# Mutating a nanobody against CsgE, step by step

The target is the curli production assembly/transport component CsgE from Hymenobacter.

Target sequence: MASQRQRAKLGPEASGLVLDQTITKIGHDFYDQFYSRWEAPNGIDDFTVVIGEKPSRGNNAIITVTVNNEQLLEFPLQGKEEIIMDASQQAIEIASNSLQESFNLSQQLERGNKQALETY

Starting nanobody binder, numbered sequentially along the chain: QVQLVESGGGLVQAGGTLKLSCAASGSISSIRNMAWYRQAPGKQRELVASIGYEISIYYADSVKGRFTISKDNAENTLYLRMNSLKPEDTAVYYCKASSYDREGRYDYWGQGTQVTVSS

Structure prediction before any mutation:
Amino acid sequence: MASQRQRAKLGPEASGLVLDQTITKIGHDFYDQFYSRWEAPNGIDDFTVVIGEKPSRGNNAIITVTVNNEQLLEFPLQGKEEIIMDASQQAIEIASNSLQESFNLSQQLERGNKQALETY
Amino acid sequence: QVQLVESGGGLVQAGGTLKLSCAASGSISSIRNMAWYRQAPGKQRELVASIGYEISIYYADSVKGRFTISKDNAENTLYLRMNSLKPEDTAVYYCKASSYDREGRYDYWGQGTQVTVSS
């Protein structure tokens, strides 16, 4: 059975998921750091973030970060605490910004569609 | 403590090019990643591009292929070269640096530089 940890972040109204699909200790440590500090952007409560891992030839994990079925990041990660902390925080900022950007775009498209319908 | 000073903003016509600079000073040896953010009137601040030790380079979809982030480690200066500028790129651009020490991670922000792209 694939072990996906489904967790709602913050408050009873949050429905977003941050899933752990990592394999190695490095991957699980990255996920734990990511999850512990993750806060969904204000007003965005419907999302899925997947922290994953690809096979690696070296001593590094290959971490992936996917937001709403779009892979944003893929990078090698060493198993040192300060490196995992820094990488997880950067990944949080990137994932959060991607959610915000997608939300803003969808709001602009909805307003534009309503305005175009009213033009004539 | 880290100080960031942006420069290179200005008024440019659509299709034009600008190069932003962010000079970092102070306790810069602990900086692990740097980034450019922007904020247009009435919109939230958004990440444009970042460069770091672990996640080497990232670009937002809206600027990918047009903007290039780079860092001169000898001068401790972050750059953003912006090509094929569009009116939608009009914003205040902010430099951000993140550092790490034994007590945690700290974020530093510049005051911003205005970029205005006219039709």

All structures here, and all verdicts on whether a mutation strengthens, weakens or preserves binding, come from computation rather than measurement.

## Step 1: p.Ile55Met

The binder's Ile55, in CDR2, nestles against the target's Leu73, Phe75, Gln90, Ala91 and Ile94 and makes a backbone hydrogen bond to Gln90. The mutation p.Ile55Met likely disfavors complex formation.

Met55 holds no steady contact, and the binder shifts, bringing its Tyr53 against the target's Ile83 and Asp86. Compact, branched isoleucine probably fits this largely hydrophobic patch better than flexible methionine. The starting design remains the running best.

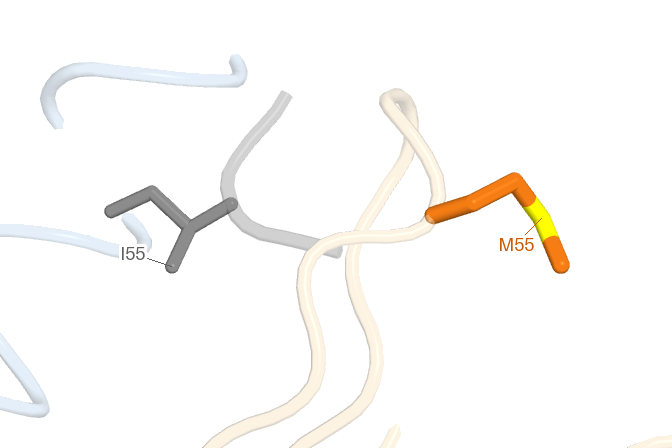
Close-up of p.Ile55Met, with the old binder laid onto the new pose, the old side chain gray and the new one orange; target residues, blue elsewhere, are too distant to draw. Throughout, dashed lines are the polar contacts of just the one model drawn; the text goes by what most predictions agree on, which may be fewer bonds.

## Step 2: p.Tyr53Arg + p.Arg105Phe

The binder's Tyr53 in CDR2 has no steady partner, while its Arg105 in CDR3 rests against the target's Gln89. Assuming the binder acquires both mutations, the complex is predicted to be more stable.

In a shifted pose, Arg53 forms salt bridges with the target's Glu82 and Asp86, and Phe105 lies against Arg37, Met85 and Gln89. Phenylalanine plausibly suits the methionine and avoids placing a positive charge near Arg37. This step cannot divide the credit, and both mutations are carried forward.

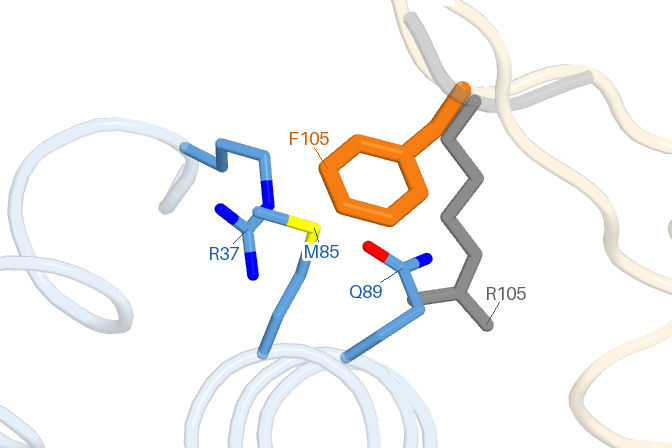
Close-up of p.Arg105Phe with target Arg37, Met85 and Gln89, the old binder laid onto the new pose.

## Step 3: p.Ser56Ile

The binder's Ser56 in CDR2 only grazes the target's Gln90. The expected effect of p.Ser56Ile on affinity is beneficial.

Ile56 settles against the target's Phe75, Ala87 and Gln90, with a backbone hydrogen bond to Gln90. As the pose shifts, the binder's Ile55 leaves Leu73. Isoleucine probably buries nonpolar surface between the target's strand and helix that serine is too small and polar to cover. It joins the running best.

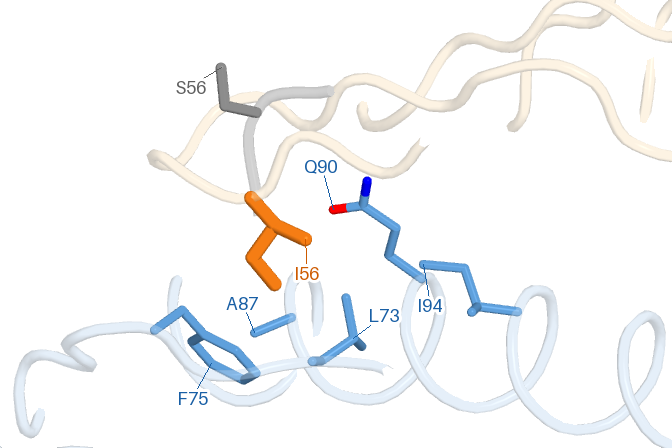
Close-up of p.Ser56Ile with target Leu73, Phe75, Ala87, Gln90 and Ile94.

## Step 4: p.Ile57Leu

The next CDR2 residue, Ile57, has no lasting contact with the target. Introduced into the running best, p.Ile57Leu produces a predicted loss in binding.

Leu57 finds no partner either, and the binder's Arg32 stops leaning on the target's Glu82. The contacts offer no clear explanation, and Ile57 stays.

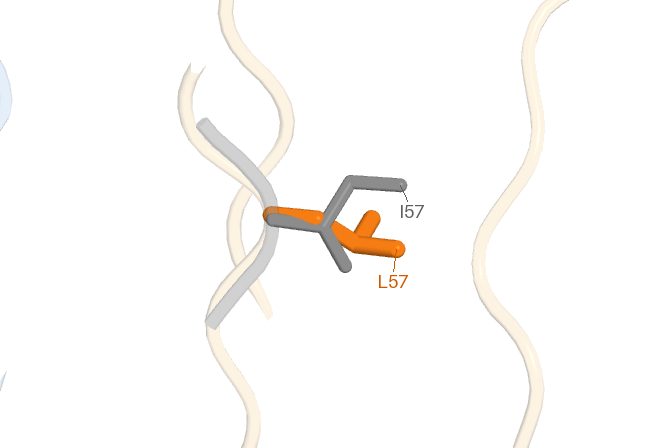
Close-up of p.Ile57Leu, with no target residue near enough to draw.

## Step 5: p.Lys96Glu

The binder's Lys96, at the base of CDR3, forms a salt bridge with Glu93 on the target's helix. The mutation p.Lys96Glu likely disfavors complex formation, and strongly.

Glu96 puts a negative charge beside Glu93. The pose shifts, and although the binder's Ser98 gains a hydrogen bond to Glu93, its framework Tyr37 loses one. Turning attraction into repulsion is the probable cause, so Lys96 is retained.

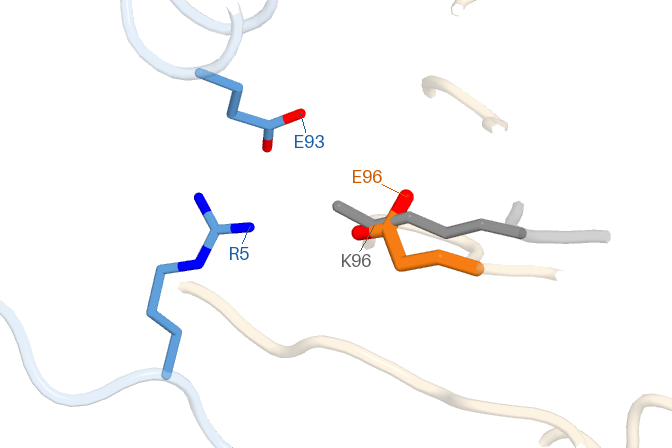
Close-up of p.Lys96Glu with target Arg5 and Glu93.

## Step 6: p.Tyr58Val + p.Lys96His

The binder's Tyr58 in CDR2 covers the target's Leu73 and Ile94, while Lys96 pairs with Glu93. With both mutations, the modelled complex is much less stable.

The binder moves, Val58 reaches only Ile94, and His96 merely brushes Glu93. Valine covers less surface than tyrosine, and histidine is shorter than lysine and usually uncharged. Either could contribute, and neither is kept.

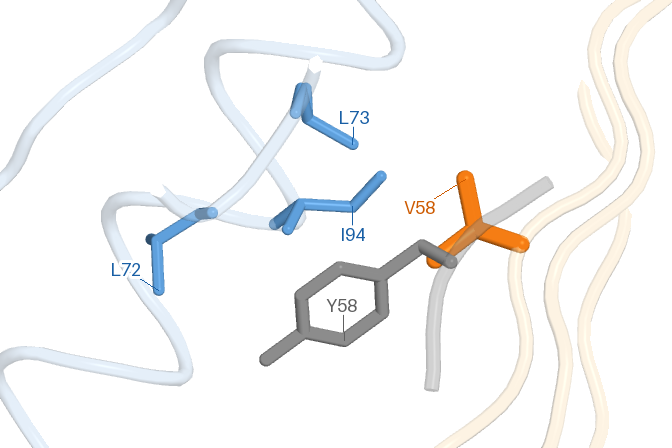
Close-up of p.Tyr58Val with target Leu72, Leu73 and Ile94.

## Step 7: p.Ile56Tyr + p.Phe105Leu

The binder's Ile56 sits against the target's Phe75, Ala87 and Gln90, while Phe105, in the current pose, just skims Gln89. The predicted effect of the pair on affinity is detrimental.

The pose shifts, and Leu105 meets the target's Arg37 and Gln89. Tyr56 keeps only a faint contact with Gln90 and lacks the backbone hydrogen bond. The ring may be too bulky for that site, though its effect is not isolated. The running best is unchanged.

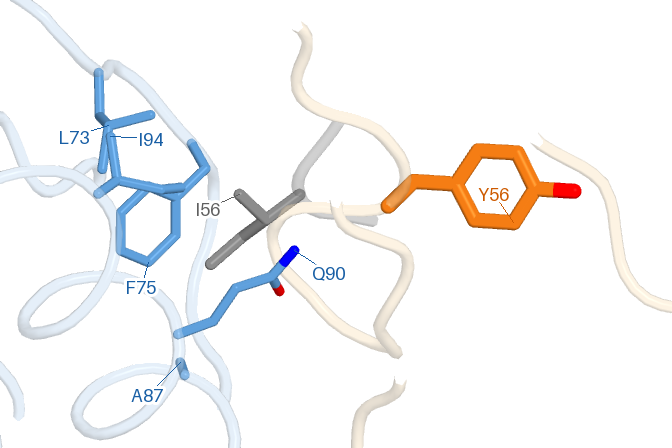
Close-up of p.Ile56Tyr with target Leu73, Phe75, Ala87, Gln90 and Ile94.

## Step 8: p.Arg32Tyr

The binder's Arg32 in CDR1 lies along the target's Glu82 and Asp86, forming salt bridges with both. Introduced into the running best, p.Arg32Tyr produces a computed gain in binding.

Tyr32 rests against the target's Asp86 and Gln89 and hydrogen-bonds to Arg5. In the shifted pose, the binder's Asn33 gains hydrogen bonds to Gln90 and Glu93, and its Tyr37 gains one to Asn97. Exposed salt bridges compete with water, so the ring's packing and this polar network may be worth more. Tyr32 is carried forward.

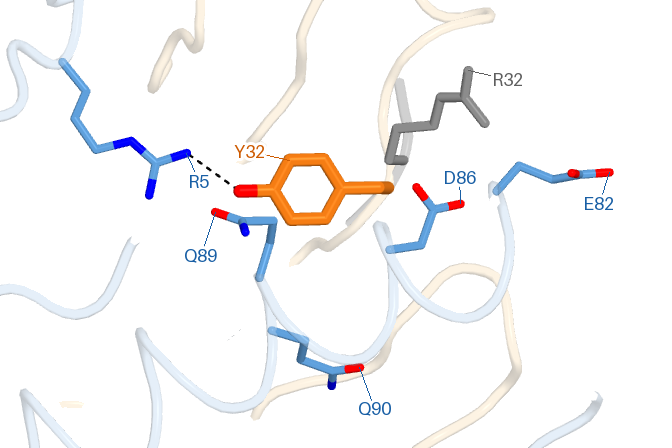
Close-up of p.Arg32Tyr with target Arg5, Glu82, Asp86, Gln89 and Gln90.

## Step 9: p.Ile57Val + p.Asp107Leu

The binder's Ile57 lightly brushes the target's Leu73. Its Asp107 in CDR3 now engages the target's N-terminal segment, through a salt bridge with Arg5 and a hydrogen bond between its own backbone and that of Ser3. Together, these mutations likely disfavor complex formation by a wide margin.

Val57 has no steady contact, and Leu107 meets the target's Gln89 instead of Ser3 and Arg5. The binder shifts, and its Asn33 loses its hydrogen bonds to Gln90 and Glu93. Removing the charge that pairs with Arg5 is a plausible cause, but valine may share responsibility. Both mutations are dropped.

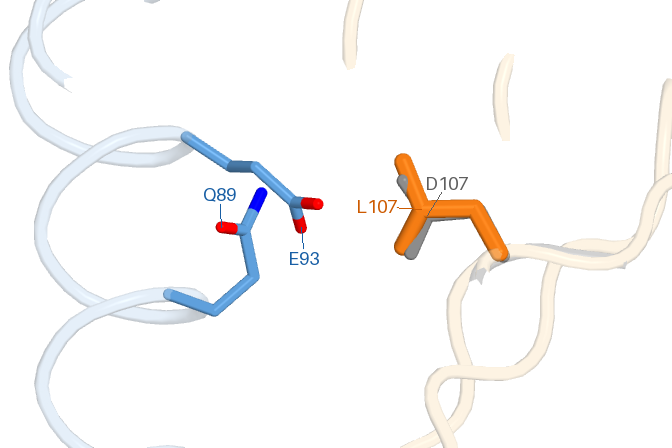
Close-up of p.Asp107Leu with target Gln89 and Glu93, the old binder laid onto the new pose.

## Step 10: p.Ile51Met + p.Asp107Ser

The binder's Ile51 in CDR2 makes glancing contact with the target's Gln90, while Asp107 holds Ser3 and Arg5. Assuming the binder acquires both mutations, the complex is expected to be less stable.

Met51 remains just as marginal, and Ser107 has no steady partner. Serine is polar but cannot form a salt bridge, which again suggests that the charge at 107 matters, although methionine's share is unknown. Neither is adopted.

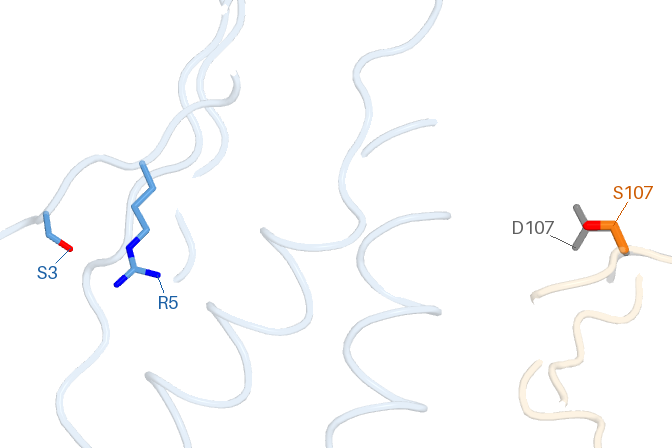
Close-up of p.Asp107Ser with target Ser3 and Arg5.

## Step 11: p.Gly52Asp + p.Lys96Pro

The binder's Gly52 in CDR2 lies at the edge of contact with the target's Gln90, and Lys96 bridges to Glu93. The computed effect of the pair on affinity is severely detrimental.

The variant cannot be placed reliably, so its contacts are unknown. Proline removes the positive charge and may distort the binder's strand, while aspartate adds bulk and negative charge near an acidic helix. The running best stands.

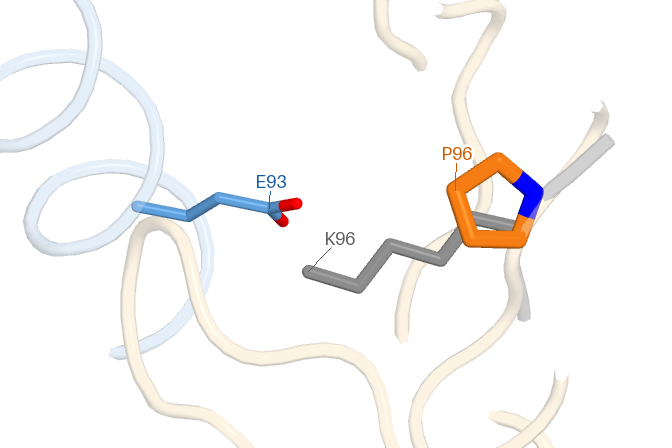
Close-up of p.Lys96Pro with target Glu93, the variant laid onto the earlier design's pose.

## Step 12: p.Glu103Gly

The binder's Glu103 in CDR3 makes no consistent contact with the target. Introduced into the running best, p.Glu103Gly produces a predicted loss in binding.

Gly103 is also out of contact, but the binder's Tyr100 loses its hydrogen bond to the target's Asp86. Glycine may loosen the loop that presents Tyr100. Glu103 is kept.

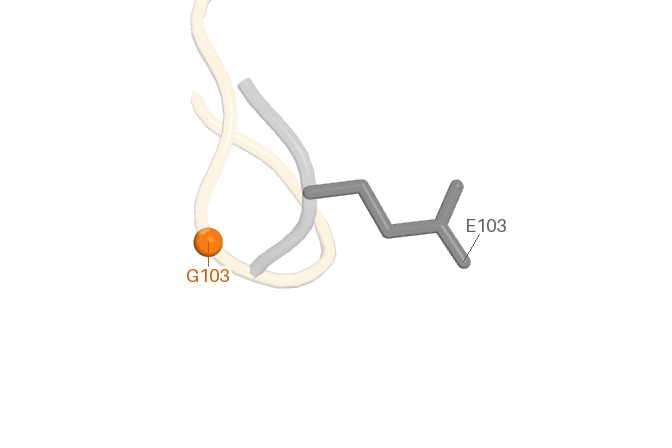
Close-up of p.Glu103Gly, with no target residue within drawing range.

## Step 13: p.Ser50Val + p.Tyr58Leu

In the binder's CDR2, Ser50 hydrogen-bonds to the target's Gln90, and Tyr58 lies over Leu73 and Ile94. This pair of mutations likely disfavors complex formation heavily.

No dependable pose emerges. Valine lacks serine's hydroxyl and leucine lacks tyrosine's broad ring, so either polar pairing or hydrophobic coverage could suffer. Both original residues stay.

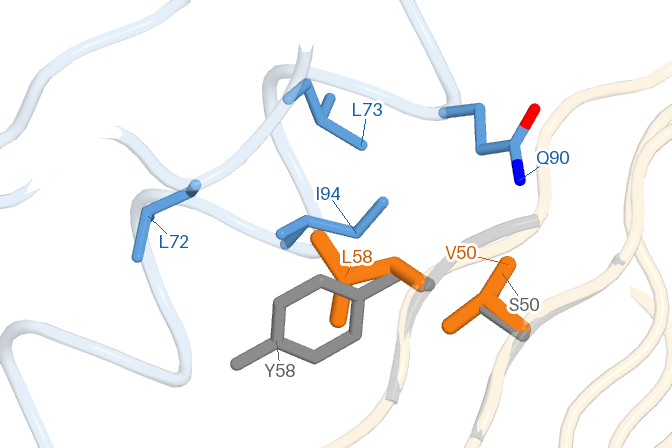
Close-up of p.Ser50Val + p.Tyr58Leu with target Leu72, Leu73, Gln90 and Ile94, the variant laid onto the earlier design's pose.

## Step 14: p.Ser98Thr

The binder's Ser98 in CDR3 faintly contacts the target's Arg5 and Glu93. With p.Ser98Thr, the complex is predicted to be less stable.

Thr98 holds neither contact, while the binder's Tyr37 moves against Glu93. The extra methyl group may be awkward here, but the contacts do not settle the cause. Ser98 remains.

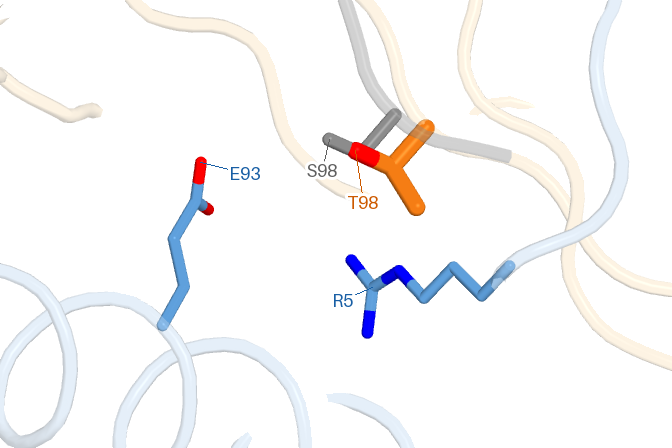
Close-up of p.Ser98Thr with target Arg5 and Glu93.

## Step 15: p.Arg53Ser

The binder's Arg53 forms a salt bridge with the target's Asp86. For p.Arg53Ser, essentially no effect on affinity is expected.

Ser53 has no steady partner. The binder's neighboring Glu54 leaves the target's Ile83 and also moves away from the like-charged Asp86, which may offset the lost bridge. Arg53 appears dispensable in this background, but with no predicted gain from replacing it, it stays.

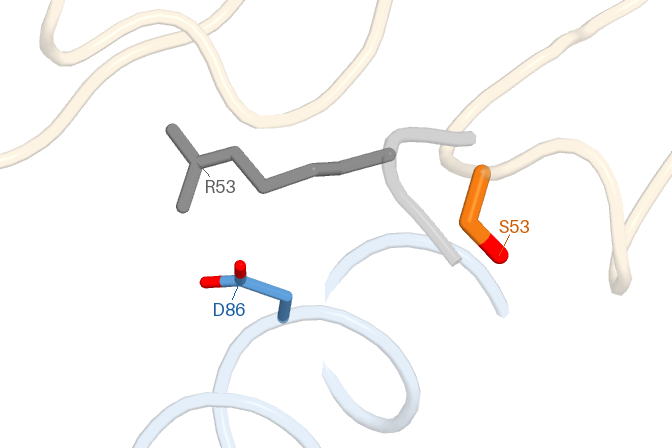
Close-up of p.Arg53Ser with target Asp86.

## Step 16: p.Ile56Trp

The binder's Ile56 fits against the target's Phe75, Ala87 and Gln90, with its backbone bonded to Gln90. Introduced into the running best, p.Ile56Trp produces a large predicted loss in binding.

The variant has no trustworthy pose. Taken with the serine and tyrosine variants, this suggests a site that takes a medium-sized hydrophobic side chain but has little room for a large ring. Ile56 is retained.

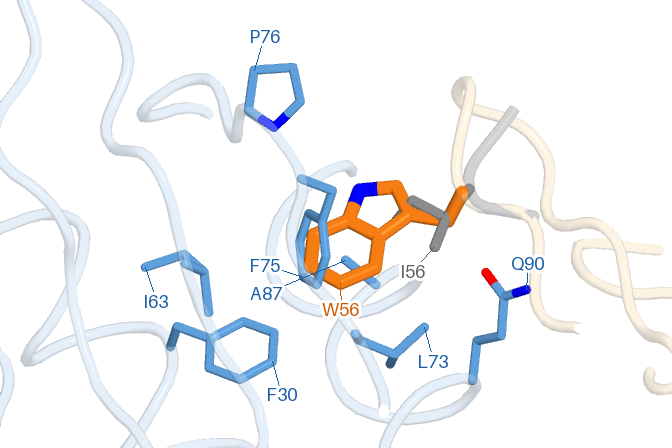
Close-up of p.Ile56Trp with nearby target residues including Leu73, Phe75, Ala87 and Gln90, the variant laid onto the earlier design's pose.

## The resulting design

The best design overall carries p.Arg32Tyr + p.Tyr53Arg + p.Ser56Ile + p.Arg105Phe. It is predicted to bind far better than the starting nanobody, and its interface is modelled with confidence.

Final sequence: QVQLVESGGGLVQAGGTLKLSCAASGSISSIYNMAWYRQAPGKQRELVASIGREIIIYYADSVKGRFTISKDNAENTLYLRMNSLKPEDTAVYYCKASSYDREGFYDYWGQGTQVTVSS

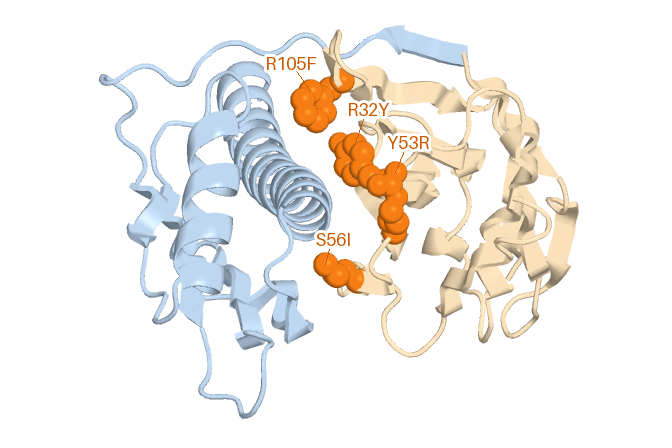
The whole final complex, with the target pale blue, the binder pale orange and side chains that differ from the start as orange spheres.

## What CsgE wants from a binder

Along the target's helix from Glu82 to Asn104, the predictions favor a positive charge at binder position 96, facing Glu93. They also favor hydrogen-bonding side chains around the target's Gln90, Glu93 and Asn97, supplied by the binder's Asn33, Tyr37 and Ser50. More positive charge is not automatically better: tyrosine is preferred to arginine at 32, and serine does about as well as arginine at 53.

For the target's Leu73, Phe75, Ala87 and Ile94, the predictions favor isoleucine at binder position 56 and, less certainly, tyrosine at 58. Near the target's Arg5, they point to aspartate at 107, with Phe105 spanning Arg5, Arg37, Met85 and Gln89. Positions 50, 58, 105 and 107 change only in paired mutations, so those preferences are tentative.

The predictions argue against a negative charge at binder position 96, bulky rings at 56 and methionine at 55. They also caution against treating residues with little target contact as free to change, since leucine at 57, threonine at 98 and glycine at 103 each weaken modelled binding.